Biochemist: The target is the damage-inducible protein DinB from Cyanobacteriota: MITPIFLETMALYNKWQNENLFAICDELDDYQLHLSRGMFFDSILKTLNHIISVDEAIHSFIHTKNPPKLDLTFVPYPSYGELKSARSEFDENLVVESQVYLQNWLDEVFEFWSAKLNRNRKVPRSFYYVQMFNHQTHHRSQITTELHKMGIDYGNTDLPYNPYYEF

The starting nanobody, numbered sequentially along its chain, is: QVQLVESGGGLVQAGGSLRLSCAASGFTFDIYLSRWYRQAPGKEREWVAAIRNDGDRTYYADSVKGRFTISRDNAKNTVYLQMNSLKPEDTAVYYCNVRESNSDGGYRDYWGQGTQVTVSA

Modelled complex:
């Protein structure tokens, strides 16, 4: 069972990690943000955009049950300033959601047809929240690998050191 | 002893308004998060609105956005829910919930007993 407390913990961790990462990106110029680095999504900026594009799509699905139309080449926020604002707003809204919804809302089962598996799948809403966290962590690690190669200290990523825990 | 007392419920015609109050007492720390929930007969309890103490940011469920307003009065330790343009589907028992922050990094949630709102067609 994925609990509201677990979601709150991970939403706060996600917020903390994104704040650290964007604080570093604030010191990078446009050349460094756009530079082709051989990353899966090419550049730091494109990778950051991929993360939030998927976040927005999953979040829309969670709330509307309408399947998203994802274009993995889509760059919703080509301006770094707009990207930073959107990231911060999304993270804060996700923290609030983790603080207001009850277990029954999280446990609601979504049923959808999986063409890949050729069958219906039944997955609770909470799994889509956890997918957002896992997906973000996966792609943040691609960016921190590049930062390490650049000689930049990207800070602490260990969950127990999150300063936002108020339990 | 921590207590939450909801009031302001009642019977109202569709299109009408009600204002719910949740008076809080007995807390030793600041109220960090205040929330309203509702439960219609035979249904599960659902979230309605929230207000955070850190800048009075407000949040609403889609079903009530634009019709309901949450607010607080810190001097009275009271949270309000202004309900306008009421619909029969808003009929429910409304529950106040507050989260008290504490200095050891934990939290405590407290529930009121609820107040009935009935919206007639």
């Amino acid at each position: 069972m994925i609990t509201p407390i677990f979601l709150e913990t991970m939403a706060l961790y996600n917020k903390w990690q994104n704040e650290n990462l964007f604080a570093i990106c604030d010191e990078l110029d446009d050349y460094q943000l756009h530079l082709s680095r051989g990353m899966f999504f090419d550049s730091i900026l494109k990778t950051l955009n991929h993360i939030i594009s998927v976040d927005e799509a999953i979040h829309s699905f969670i709330h509307t049950k309408n399947p998203p139309k994802l274009d993995l080449t889509f760059v919703p926020y080509p301006s770094y300033g707009e990207l930073k604002s959107a990231r911060s707003e999304f993270d804060e809204n996700l923290v609030v959601e983790s603080q207001v919804y009850l277990q029954n809302w999280l446990d609601e089962v979504f049923e959808f047809w999986s063409a890949k598996l050729n069958r219906n799948r039944k997955v609770p809403r909470s799994f889509y929240y956890v997918q957002m966290f896992n997906h973000q962590t996966h792609h943040r690690s691609q960016i921190t690998t590049e930062l390490h190669k650049m000689g930049i200290d990207y800070g602490n990523t260990d969950l127990p050191y999150n300063p936002y825990y108020e339990f | 002893q921590v207590q939450l007392v909801e009031s302001g419920g009642g019977l109202v015609q569709a299109g009408g308004s009600l204002r719910l109050s949740c008076a809080a007492s007995g807390f030793t720390f600041d109220i960090y998060l205040s929330r309203w929930y509702r439960q219609a007969p035979g249904k599960e309890r659902e979230w309605v609105a929230a207000i955070r103490n850190d800048g009075d940011r407000t949040y609403y469920a889609d079903s009530v956005k634009g019709r309901f307003t949450i607010s607080r009065d810190n001097a009275k330790n009271t949270v309000y829910l202004q309900m306008n343009s009421l619909k029969p589907e808003d009929t429910a028992v409304y529950y106040c919930n507050v989260r008290e922050s504490n200095s050891d990094g934990g939290y405590r949630d407290y529930w009121g007993q609820g107040t009935q709102v009935t919206v007639s067609a």

Structural biologist: Every structure here, and every gain, loss or lack of change, is a computational estimate rather than a measurement.

Biochemist: How do L33A, R35E and R52Y together alter recognition of the target?

Structural biologist: Predicted recognition worsens sharply, and no reliable pose emerges. In the starting binder, CDR1's Leu33 rests against target Gln99, Arg35 hydrogen-bonds to that residue's backbone and touches target Val100, and CDR2's Arg52 pairs with target Glu92. Glutamate cannot donate Arg35's hydrogen bond, a plausible cost, but the edits aren't separable.

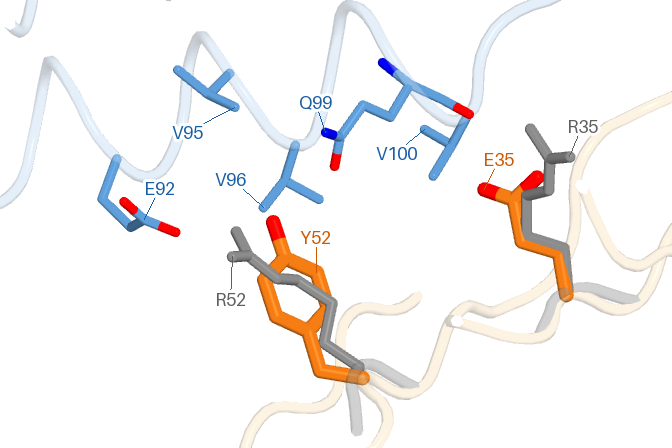
R52Y and R35E laid onto the earlier pose near target Glu92, Gln99 and Val100, with old side chains gray, new ones orange and target residues blue. The close-ups each come from a single predicted structure, whose polar contacts are dashed; a bond that most other predictions lack is treated as absent in the text.

Biochemist: Is the starting design likely to gain or lose affinity with T28K, L33V and G106S?

Structural biologist: It is predicted to lose a great deal, with no dependable placement. Binder Thr28 has no stable contact to give up. Valine may be too short to replace Leu33 against target Gln99, and serine could restrict CDR3's Gly106, whose backbone bonds to that of target Phe167.

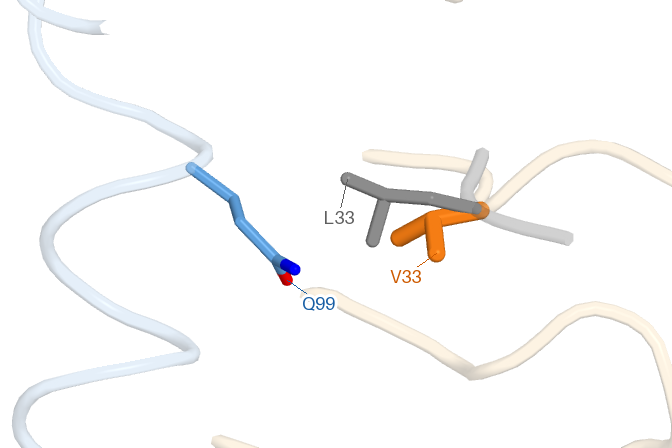
L33V beside target Gln99.

Biochemist: Can I order Y59G, R99L and D104E without worrying about losing binding?

Structural biologist: No, predicted binding drops steeply and the pose becomes uncertain. Glycine removes the ring that CDR2's Tyr59 lays on target Val96, and leucine removes the charge that binder Arg99, in CDR3, offers target Glu8. Either could matter, while binder Asp104 has no consistent partner.

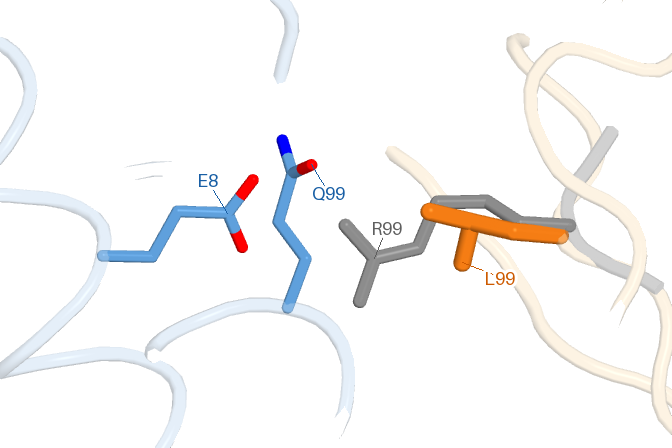
R99L laid onto the earlier pose near target Glu8 and Gln99.

Biochemist: Tell me whether the variant with Y59S and Y107S gains or loses affinity.

Structural biologist: It loses heavily in the predictions, without a convincing pose. Binder Tyr59 covers target Val96, and CDR3's Tyr107 lies against target Ile5 and Phe167. Small, polar serines probably leave those hydrophobic surfaces exposed.

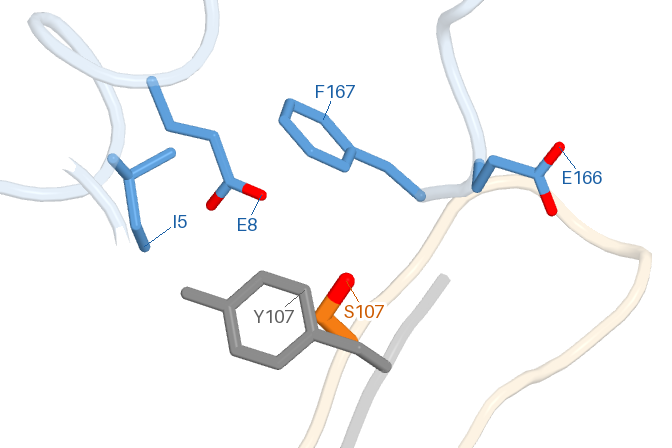
Y107S laid onto the earlier pose near target Ile5, Glu8, Glu166 and Phe167.

Biochemist: Characterise the effect of L33I, R99Y and D104Q on binding.

Structural biologist: Strongly unfavourable, as modelled, with no trustworthy arrangement. Binder Arg99 again gives up its salt bridge to target Glu8, which neutral tyrosine cannot form. Isoleucine also reshapes the side chain facing target Gln99, so the lost charge is only a suspect.

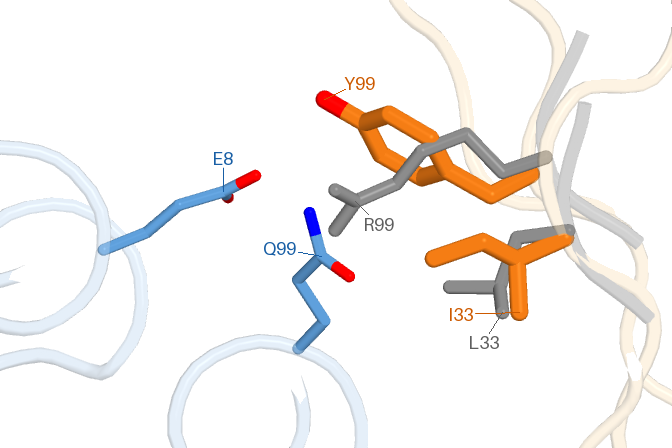
R99Y and L33I laid onto the earlier pose near target Glu8 and Gln99.

Biochemist: Assume R57I and Y59N are introduced. Is binding predicted to drop?

Structural biologist: Yes, a large drop is predicted, and the binder finds no settled position. CDR2's Arg57 only grazes target Glu92 and Asn93, so I suspect the loss of Tyr59's ring from target Val96 matters more. The starting sequence remains the best design so far.

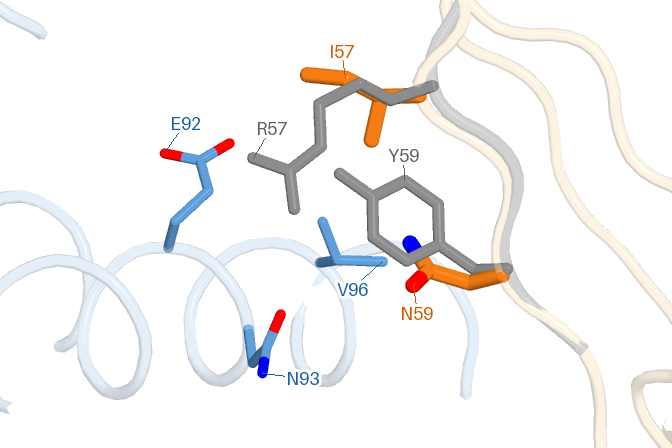
Y59N and R57I laid onto the earlier pose near target Glu92, Asn93 and Val96.

Biochemist: How do T28K, F29N and R57K change recognition?

Structural biologist: Predicted recognition improves, and all three edits are carried forward. Binder positions 28 and 29, in CDR1, have no lasting target contact before or after, and Lys57 loses arginine's faint touch on target Glu92 and Asn93. Binder Arg52 gains a hydrogen bond to target Gln99, but the edited residues' own contacts don't explain the gain.

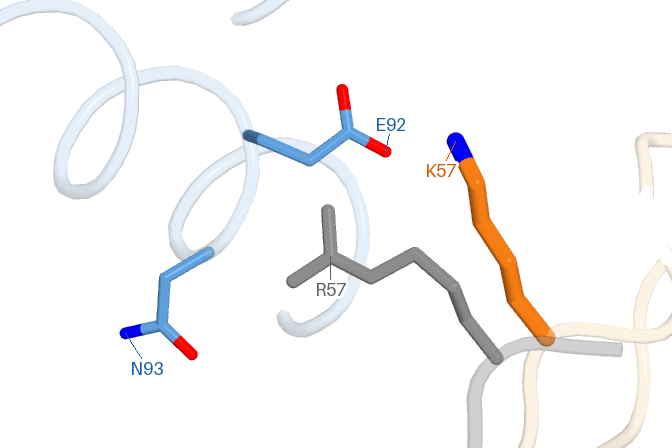
R57K near target Glu92 and Asn93.

Biochemist: Assess whether L33M and Y107K are likely to raise or lower affinity.

Structural biologist: Affinity is predicted to rise, and this becomes the best design so far. Binder Leu33 only brushes target Gln99 in the previous design, whereas the longer, flexible methionine settles against it. Binder position 107 trades packing on target Ile5 for a salt bridge to target Glu8. Binder Tyr32 also now contacts and hydrogen-bonds to Gln99, while Arg52's bond to it disappears. Either edit could be responsible.

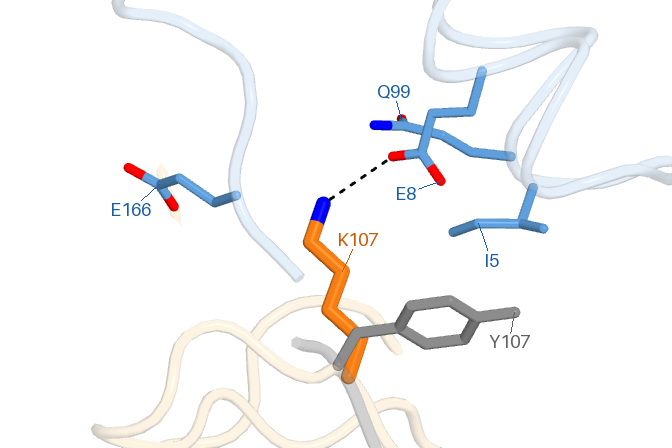
Y107K among target Ile5, Glu8, Gln99 and Glu166.

Biochemist: Can I add R52Y alone without risking binding?

Structural biologist: Yes, predicted binding improves, and the edit joins the best design so far. Binder Arg52's salt bridge to target Glu92 gives way to a tyrosine that lies against target Val96 and Gln99 and hydrogen-bonds to the latter. A ring with a polar tip apparently suits this partly hydrophobic helix surface better. The first trial's failure with this edit probably reflects its companions or the earlier background.

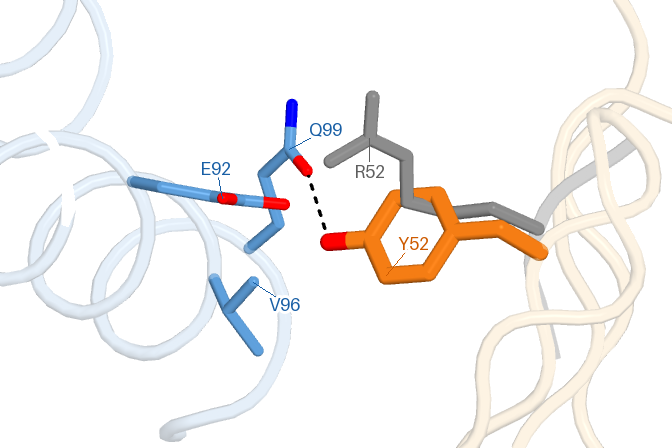
R52Y beside target Glu92, Val96 and Gln99.

Biochemist: Does the variant with Y59S and G106F gain or lose affinity?

Structural biologist: The predicted loss is large, and no credible pose remains. Binder Tyr59 is again taken off target Val96, while bulky phenylalanine may disturb the backbone bond from binder Gly106 to target Phe167. Their shares can't be separated.

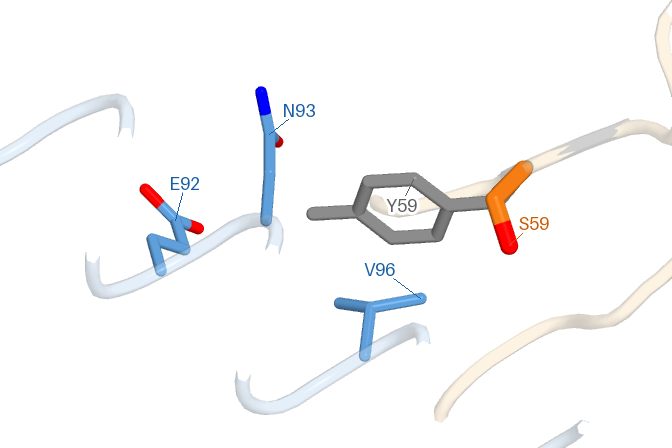
Y59S laid onto the earlier pose near target Glu92, Asn93 and Val96.

Biochemist: How would you characterise the effect of K57E?

Structural biologist: Unfavourable: predicted binding suffers. Neither lysine nor glutamate at binder position 57 holds a steady target contact, so contacts don't explain it. Repulsion from nearby target Glu92 is one possibility.

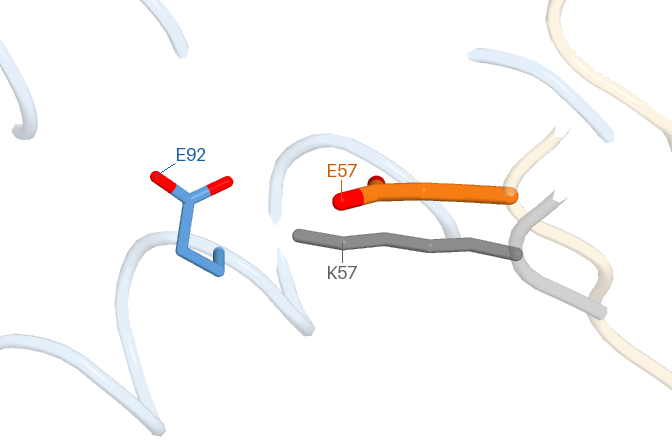
K57E near target Glu92.

Biochemist: Suppose D104N, G106N and K107Y go in. Is binding predicted to fall?

Structural biologist: Yes, it is predicted to fall. Binder Tyr107 only skims target Glu8, where lysine forms a salt bridge. Binder Asn106 loses glycine's backbone bond to target Phe167, merely brushing it and target Glu166, and binder position 104 stays marginal. Both lost interactions plausibly loosen CDR3's hold.

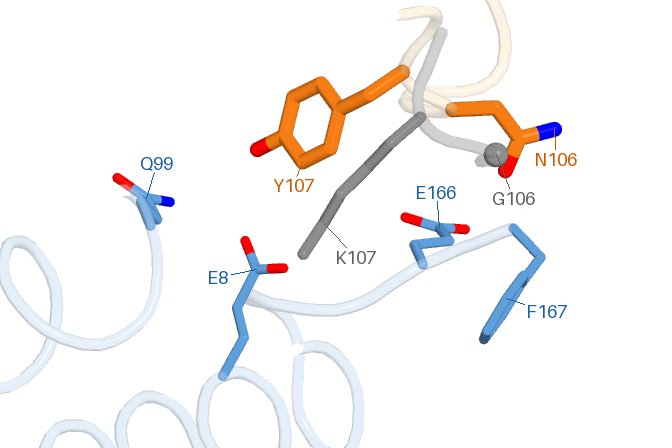
K107Y and G106N near target Glu8, Gln99, Glu166 and Phe167.

Biochemist: What do Y32I, Y52R and S101V do to recognition?

Structural biologist: Predicted recognition worsens greatly. Binder Ile32 loses tyrosine's packing and hydrogen bond with target Gln99. Binder Arg52 recovers the salt bridge to target Glu92 but abandons Val96 and Gln99, and binder position 101 stays out of steady contact. Stripping both rings from Gln99 is the likely cost.

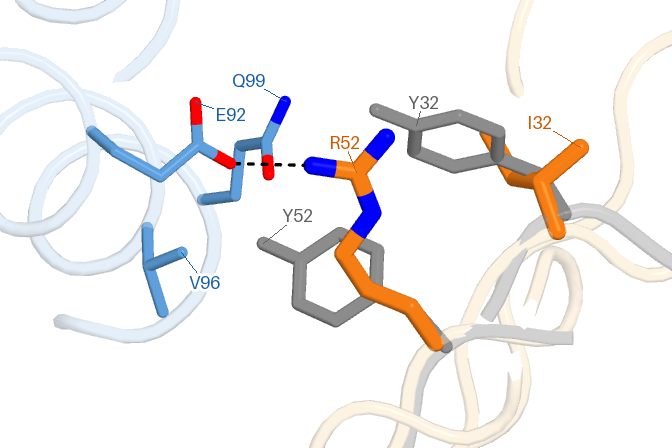
Y52R and Y32I near target Glu92, Val96 and Gln99.

Biochemist: Are M33I and Y52D likely to add affinity or cost it?

Structural biologist: They are expected to cost a lot. Binder Ile33 hardly reaches target Gln99, where methionine fits snugly, and Asp52 keeps none of tyrosine's contacts with target Val96 and Gln99. Both replacements seem too short, and aspartate's charge is a poor match for valine.

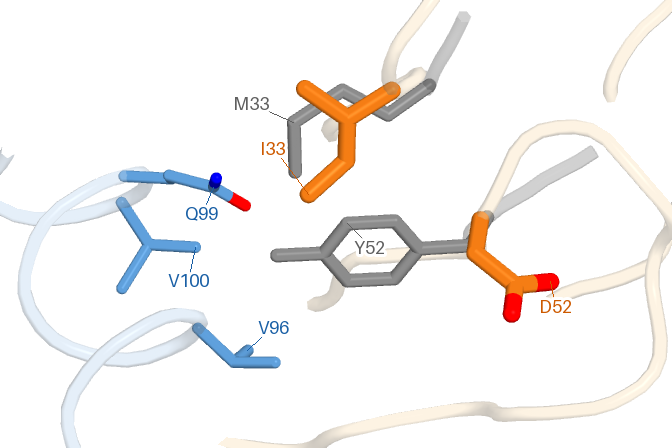
Y52D and M33I near target Val96, Gln99 and Val100.

Biochemist: Could I order Y32R, R35E and Y52L and expect to keep binding?

Structural biologist: No, predicted binding falls sharply, leaving no reliable pose. Binder Tyr32, Arg35 and Tyr52 all hydrogen-bond to target Gln99, Arg35 through the target's backbone. Replacing them together probably dismantles that network, though no single edit can be blamed.

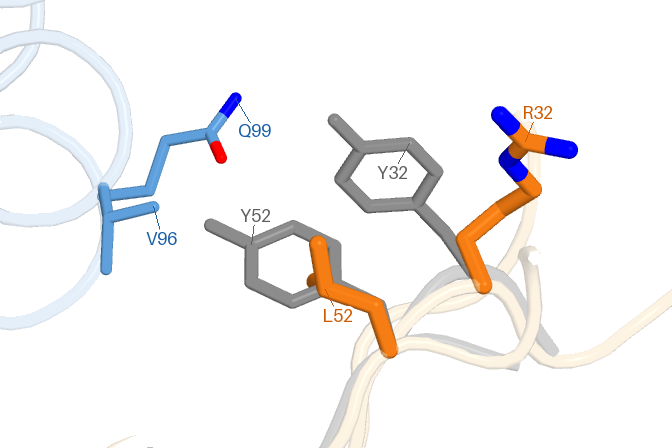
Y52L and Y32R laid onto the earlier pose near target Val96 and Gln99.

Biochemist: Tell me whether A50M with Y52A gains or loses affinity.

Structural biologist: It loses substantially in the predictions. In CDR2, Met50 presses on target Val100, which alanine scarcely touches, but Ala52 loses tyrosine's hold on target Val96 and Gln99. Binder Tyr32 also lets go of Gln99, and Arg35 of Val100. The added packing apparently cannot compensate, and methionine may itself crowd its neighbours.

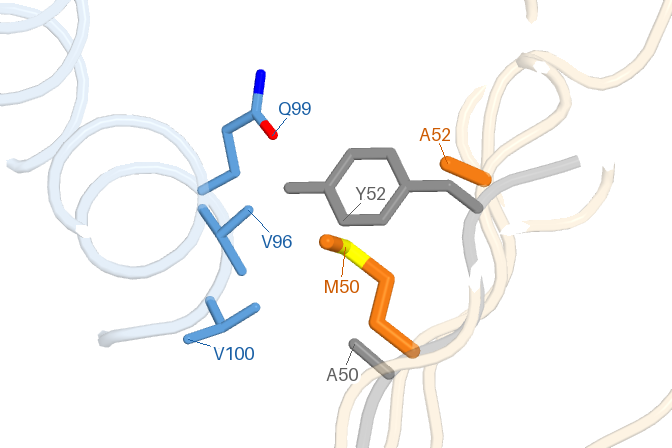
A50M and Y52A near target Val96, Gln99 and Val100.

Biochemist: Which design comes out best overall?

Structural biologist: The one carrying T28K, F29N, L33M, R52Y, R57K and Y107K. It is predicted to bind far better than the start, with a confidently modelled interface.

Its sequence is: QVQLVESGGGLVQAGGSLRLSCAASGFKNDIYMSRWYRQAPGKEREWVAAIYNDGDKTYYADSVKGRFTISRDNAKNTVYLQMNSLKPEDTAVYYCNVRESNSDGGKRDYWGQGTQVTVSA

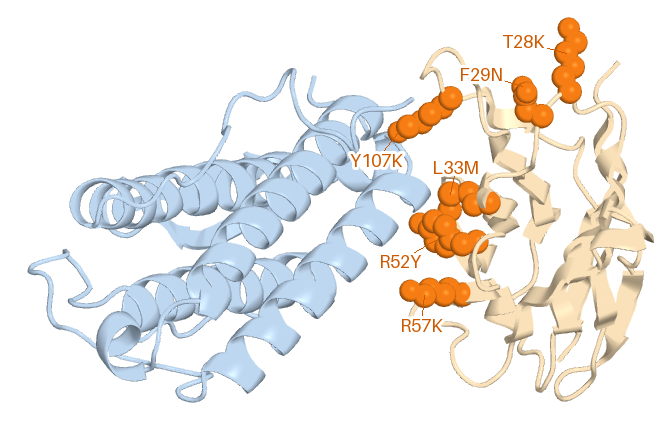
The final complex, with the target pale blue, the binder pale orange and side chains that differ from the start as orange spheres.

Biochemist: So what does this target want from a binder?

Structural biologist: The predictions favour close packing and hydrogen bonding along the target helix bearing Val96, Gln99 and Val100. On the binder, that means tyrosines at 32, 52 and 59, methionine at 33 and arginine at 35, with Tyr52 the only improvement shown in isolation. Target Glu8 appears to want positive partners, binder Arg99 and Lys107, while binder Gly105 and Gly106 bond through their backbones to target Phe167.

The binder's framework residues Tyr37, Glu44, Arg45, Trp47 and Trp111 cover the target from Val100 to Leu102, plus Asn104, though no trial tests them.

The predictions argue against glutamate at binder position 57. With less certainty, since these edits come in combinations, they also disfavour replacing the tyrosines at 32, 52 or 59, short or beta-branched residues at 33, removing positive charge at 35, 99 or 107, and adding a side chain at 106.